A phenylalanine on one strand of the Sesamum S-protein homolog lay between two helices of the starting design, a 72-residue minibinder that also paired its own short strand with the target's sheet. Nothing was measured: every structure, contact and outcome here came from computational prediction.

Target sequence: MSPPKFFHTCLPFLLLSVLLQTNPSQQLDCVFTPQFTVRVTNNLPLYTGPLRLHCASKDDDLGFHSISLFGEFKWSFCDRFVGDTLFFCHLWWDARNGTKTKQFDVFKSEWSPRCVSRVCNWAANEDGVYFTGYNPPQQWQKRYNWENEAI

Starting binder: QDEDSGLTEEEYELMWAEAILRRRRNGGRVSANVRVEADDELSDEEVYQAFLQTPHGKRLVARHPAVARAVQ

That target residue, Phe64, met binder Ile20 on helix 1 and Val47, Tyr48 and Phe51 on helix 2. The starting design was the initial lead. Each variant was built on the current lead, and its substitutions were carried forward only if it ranked higher.

With isoleucine in place of Val47 and arginine in place of Pro55, predicted binding resembled that of the current lead. Ile47 kept target Phe64, His65 and Ser66 but lost valine's contacts with Arg52 and Trp92. On helix 3, Arg55 left target Ile151, stayed against Glu149 and added hydrogen bonds to Asn148 and Glu149. Gains and losses may have cancelled.

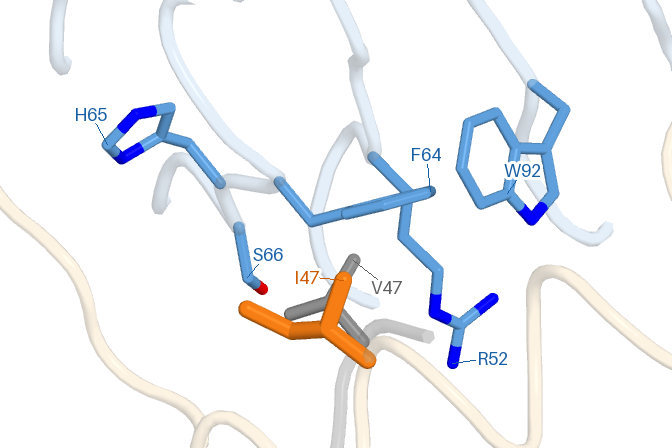
Isoleucine (orange) in place of Val47 (gray), with target Arg52, Phe64, His65, Ser66 and Trp92 in blue. Throughout, dashed lines are the polar contacts of just the one model drawn; some don't hold up in repeat predictions, and the text doesn't count them.

Given glutamine in place of Asp2, the binder was predicted to bind as before. The longer, neutral side chain rested on target Tyr144, which aspartate had only grazed, and binder Glu41 reached target Pro50 and Ser66. The added contacts brought no evident benefit.

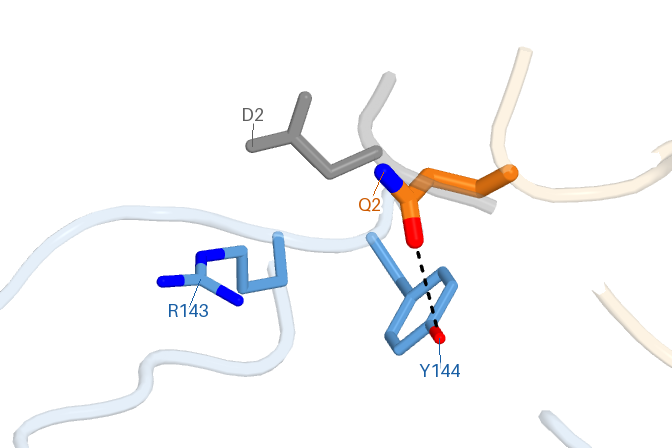
Glutamine in place of Asp2, near target Arg143 and Tyr144.

With serine in place of Glu3, the complex was expected to form as readily as the current lead's. From the N-terminal loop, glutamate had merely brushed target Arg143 and Tyr144, and serine made no lasting contact, so there was probably little to lose.

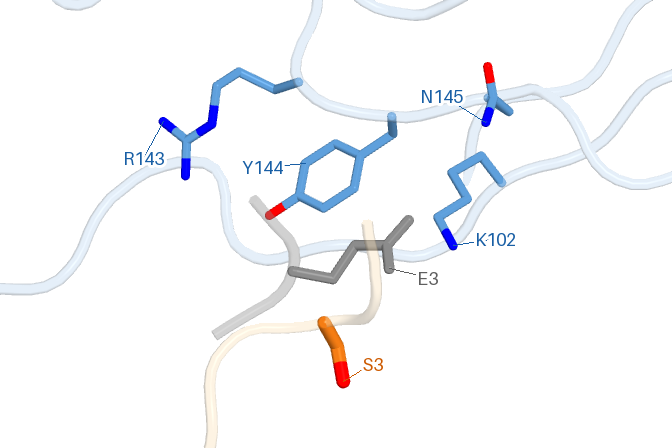
Serine in place of Glu3, near target Arg143 and Tyr144.

Lysine in place of Val30, with asparagine in place of Tyr48, was computed to be worse than the current lead. Loop residue 30 shifted from target Asp60 to Leu62, while the small, polar Asn48 lost tyrosine's contact with target Phe64. Binder Trp16 also parted from target His90. Uncovering Phe64 was a plausible cost, but neither substitution was tested alone.

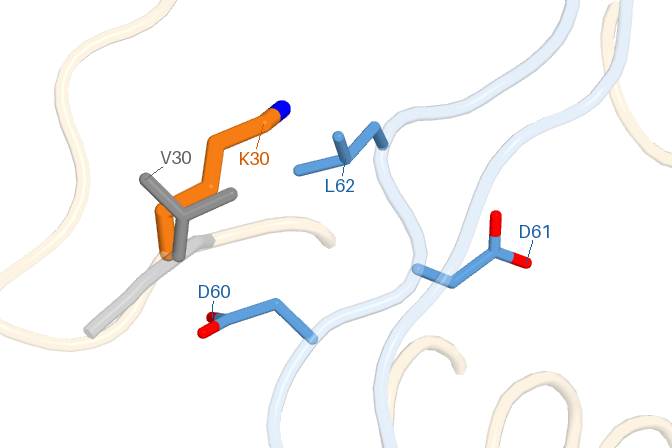
Lysine in place of Val30, beside target Asp60, Asp61 and Leu62.

Serine in place of Arg23 and proline in place of Asp44 left predicted affinity level with the current lead's. On helix 1, Ser23 still touched target Asp61 but no longer Gly63. Proline, lacking a polar side chain, gave up aspartate's hydrogen bond to the target's Phe64 backbone. New hydrogen bonds from binder Glu9 and Tyr12 to target Gln103 and Asp105, respectively, may have compensated.

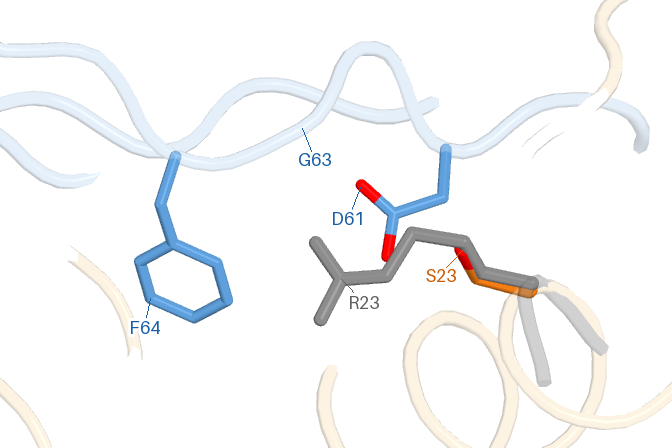
Serine in place of Arg23, beside target Asp61, Gly63 and Phe64.

With isoleucine in place of Glu3, the modelled binder held the target more tightly, and this variant became the current lead. Glutamate's faint contacts with target Arg143 and Tyr144 gave way to no stable contact at all, while binder Arg22 settled against target Lys58. These changes did not readily explain the gain.

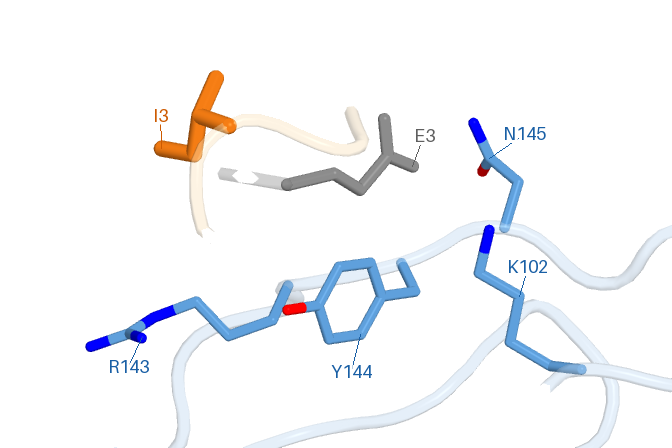
Isoleucine in place of Glu3, near target Arg143 and Tyr144.

Predicted binding with isoleucine in place of Val36 matched that of the current lead. This strand residue stayed on target Phe73 and exchanged Trp75 for Leu62. Both side chains are branched, nonpolar and suited to strands, which probably made them interchangeable here.

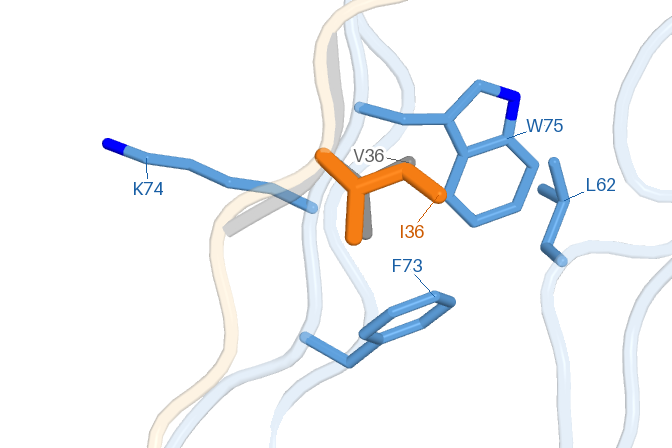
Isoleucine in place of Val36, among target Leu62, Phe73 and Trp75.

Once alanine stood in place of Pro55, the binder was expected to bind much as before. Proline had rested on target Glu149 and Ala150. Alanine kept only Glu149 but hydrogen-bonded to it through the binder backbone, suggesting that the proline ring was dispensable.

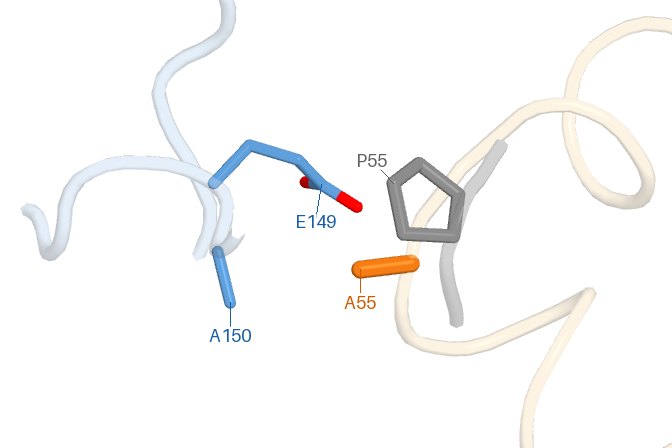
Alanine in place of Pro55, beside target Glu149 and Ala150.

With leucine in place of Asn33, the complex was predicted to form about as readily. In the current lead, this loop residue only skimmed target Leu28, Ser76, Phe77 and Cys78. Leucine made a backbone-to-backbone hydrogen bond with Cys78, an interaction that does not directly use the side chain.

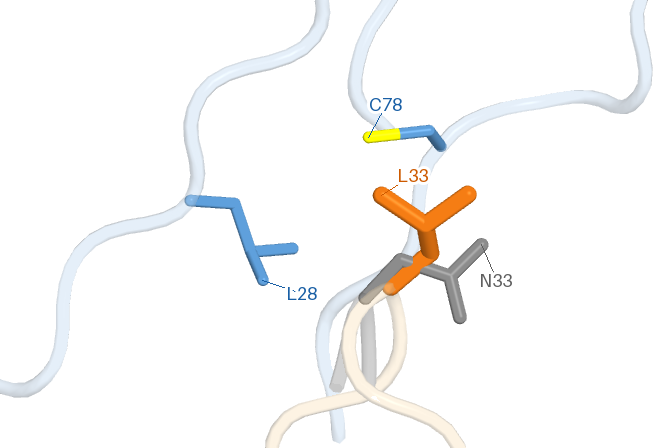
Leucine in place of Asn33, near target Leu28 and Cys78.

Methionine in place of Trp16 was computed to be better than the current lead and was carried forward alongside Ile3. From helix 1, tryptophan had covered target His54, Cys55, Ala56, Phe88, Cys89 and His90 and hydrogen-bonded to Gln103. Methionine lay against just His54 and His90, while binder His56 gained contact with target Gln103 and a backbone hydrogen bond to Glu149. A flexible nonpolar chain may have fitted between the histidines more comfortably than a bulky, rigid indole, despite covering less.

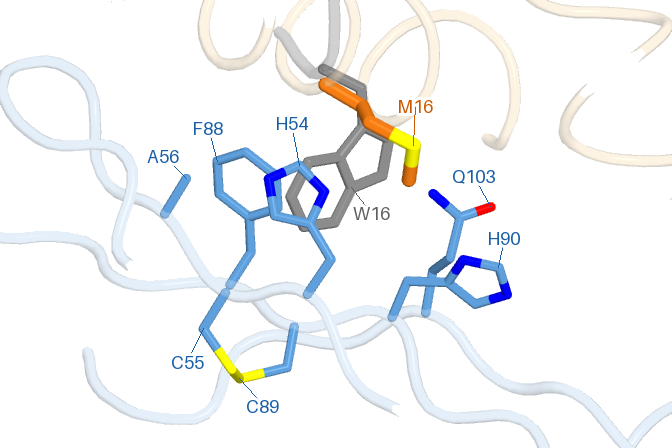
Methionine in place of Trp16, among target His54, Phe88, His90 and Gln103.

Phenylalanine in place of Leu7, with leucine in place of Tyr48, gave a predicted gain in affinity, and both entered the current lead. Leu7 had scarcely reached target Leu86 and Asp105 from its loop, whereas the larger ring lay against both. Leu48 preserved the contact with target Phe64 that asparagine had lost, suggesting that nonpolar bulk sufficed there without a ring. The credit could not be divided between the two substitutions.

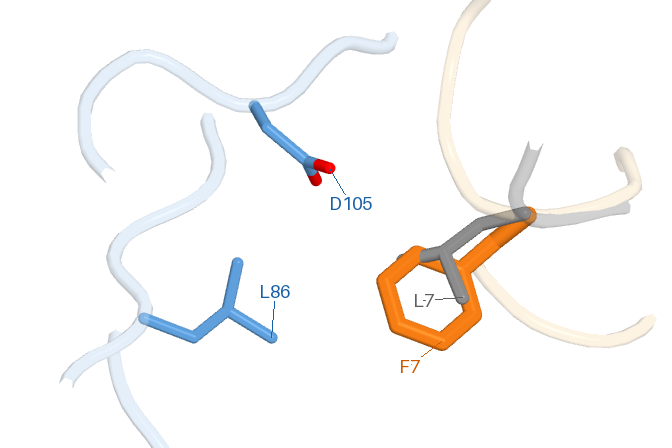
Phenylalanine in place of Leu7, beside target Leu86 and Asp105.

With glutamate in place of Ile3 and proline in place of Asp44, the modelled binder held on about as tightly as the current lead. By now Ile3 touched target Arg143 and hydrogen-bonded through its backbone to Tyr144; glutamate kept only a faint contact with Tyr144. Proline again removed the bond to the target's Phe64 backbone. Isoleucine's earlier advantage may therefore have depended on context, or been masked by the second substitution.

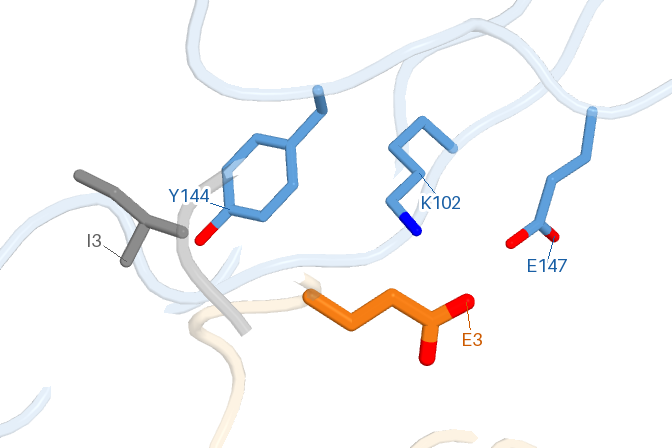
Glutamate in place of Ile3, with the old binder overlaid on the new pose, near target Lys102, Tyr144 and Glu147.

With leucine in place of Gly6 and proline in place of Arg59, predicted binding trailed far behind that of the current lead. Leu6 reached target Phe104 and Tyr144, where glycine had no stable partner, and Pro59 lost arginine's light touch on target Glu149. Binder Tyr12 and Ile20 each lost a hydrogen bond, to the target's Asp105 backbone and Asp61, respectively. Proline may have disrupted helix 3, or the loop may have needed glycine's flexibility; the pairing left this open.

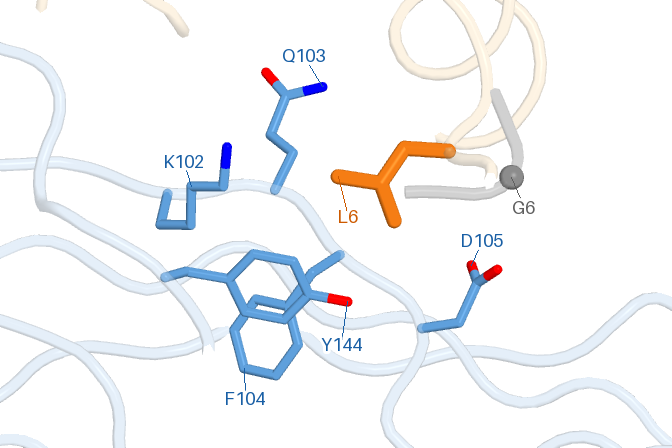
Leucine in place of Gly6, near target Phe104, Asp105 and Tyr144.

Given methionine in place of Glu37, the binder was predicted to bind as before. It lost a salt bridge to target Lys74 and its contacts with Gln26, but still lay along Lys74 and paired with its backbone. Strand pairing seemed to matter more here than charge.

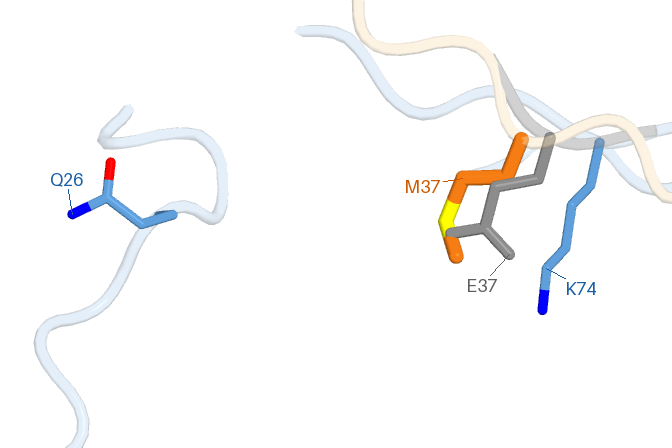
Methionine in place of Glu37, beside target Gln26 and Lys74.

With aspartate in place of Glu13 and histidine in place of Phe51, the complex was expected to form less readily. On helix 1, Asp13 hydrogen-bonded to target Gln103, where glutamate had made no lasting contact. Phe51 had spanned target Phe64, His90 and Trp92, and histidine lost His90. A smaller, more polar ring probably suited this aromatic patch less well, though Asp13 could have contributed.

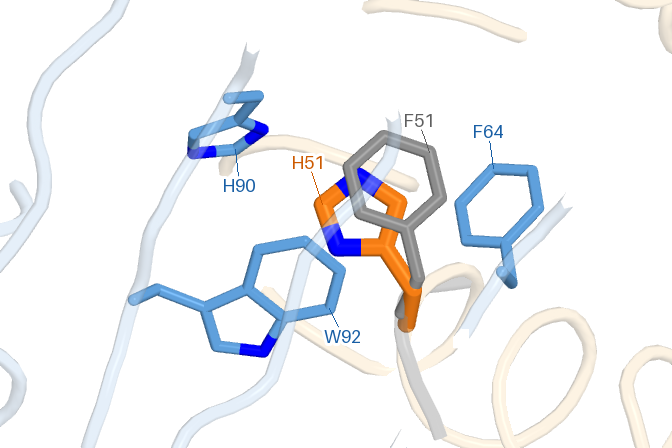
Histidine in place of Phe51, among target Phe64, His90 and Trp92.

Glutamate in place of Asp4 was computed to be equivalent to the current lead. Both acids only grazed target Tyr144 from the N-terminal loop, so the extra length apparently found no use.

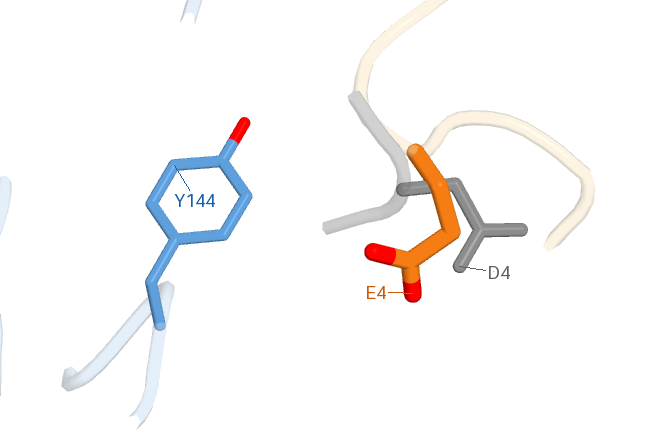
Glutamate in place of Asp4, near target Tyr144.

Arginine in place of Met15 left predicted affinity on a par with the current lead's. Both leaned on target Phe88 from helix 1, although binder Phe7 lost contact with target Asp105. Arginine's long side chain presumably covered the ring much as methionine's had.

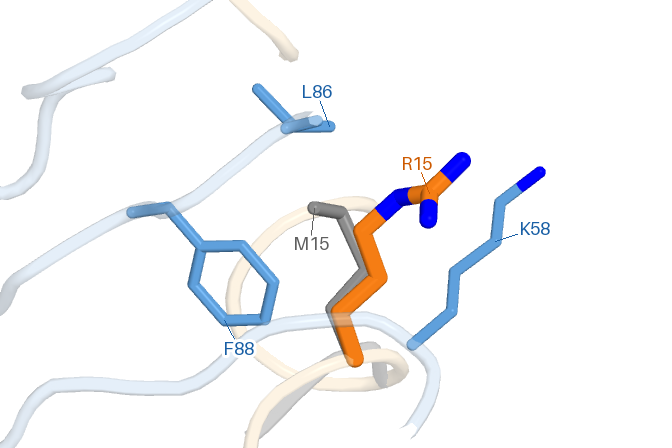
Arginine in place of Met15, near target Lys58, Leu86 and Phe88.

With aspartate in place of Glu41, the modelled grip was about as tight as the current lead's. This loop residue kept its backbone pairing with target Ser66, and the shorter acid added hydrogen bonds to Ser66 and Ser68. Such bonds compete with water, which may be why they brought no advantage.

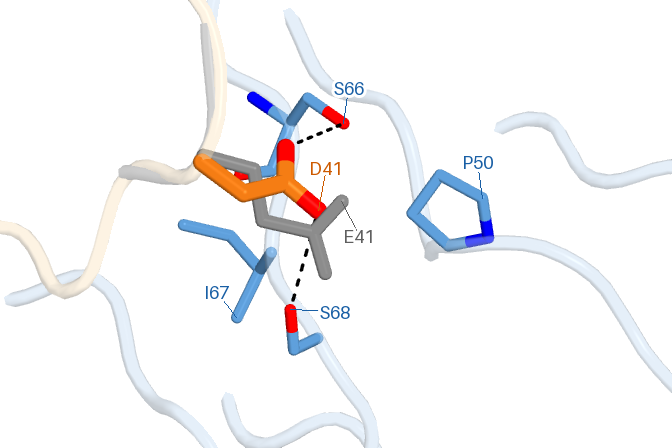
Aspartate in place of Glu41, beside target Ser66 and Ser68.

With leucine in place of Tyr12, predicted binding fell far below that of the current lead. Leucine still touched target Phe88 and Gln103 from helix 1, but lost Phe104 and the hydrogen bonds to the side chain and backbone of Asp105. This single substitution suggested that the site needed tyrosine's reach and hydroxyl, though it did not separate the two.

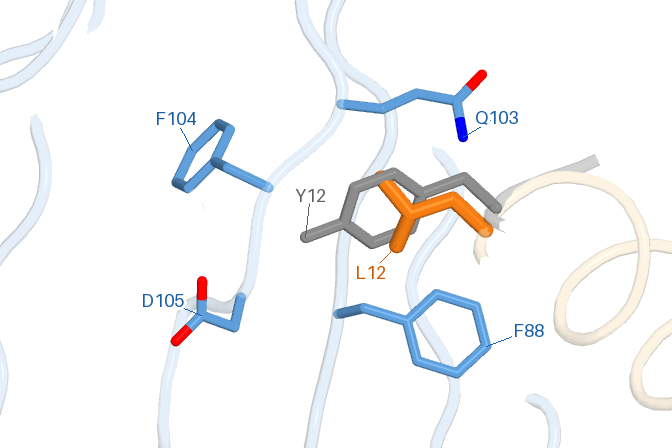
Leucine in place of Tyr12, among target Phe88, Gln103, Phe104 and Asp105.

The best design carried isoleucine in place of Glu3, phenylalanine in place of Leu7, methionine in place of Trp16 and leucine in place of Tyr48. It ranked far above the start, with a confidently predicted interface.

Final binder: QDIDSGFTEEEYELMMAEAILRRRRNGGRVSANVRVEADDELSDEEVLQAFLQTPHGKRLVARHPAVARAVQ

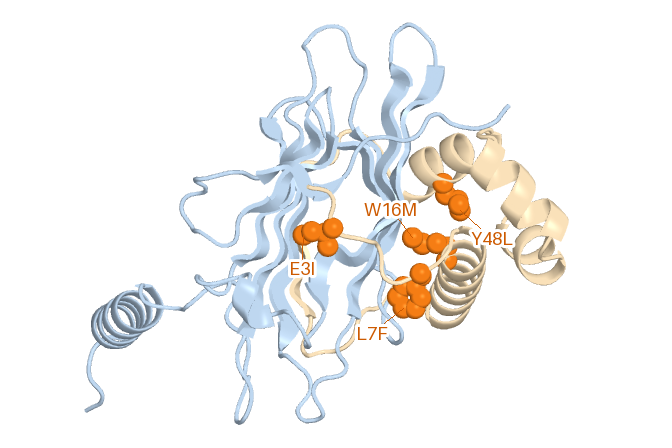
The final complex, with the target pale blue, the binder pale orange and side chains that differ from the start as orange spheres.

Overall, the predictions favored a binder that covered the target's aromatic strand residues and hydrogen-bonded to its Asp105. The clearest preferences lay on binder helix 1: tyrosine at 12, reaching target Phe88 and Asp105, and flexible methionine over tryptophan at 16, against target His54 and His90. Paired substitutions pointed less firmly to phenylalanine at binder position 7, beside target Leu86, and to leucine at 48 and phenylalanine at 51, around target Phe64. Isoleucine at binder position 3 helped in one setting, for no clear reason.

The binder's strand and flanking loops paired with the target backbone and tolerated the side chains tried at 33, 36, 37 and 41, as did helix positions 15 and 55. Extra peripheral hydrogen bonds seldom helped. The predictions most strongly disfavored leucine at binder position 12 and the combination of leucine at 6 with a helical proline at 59, and they also went against the variants that placed smaller polar residues at 48 or 51, facing target Phe64.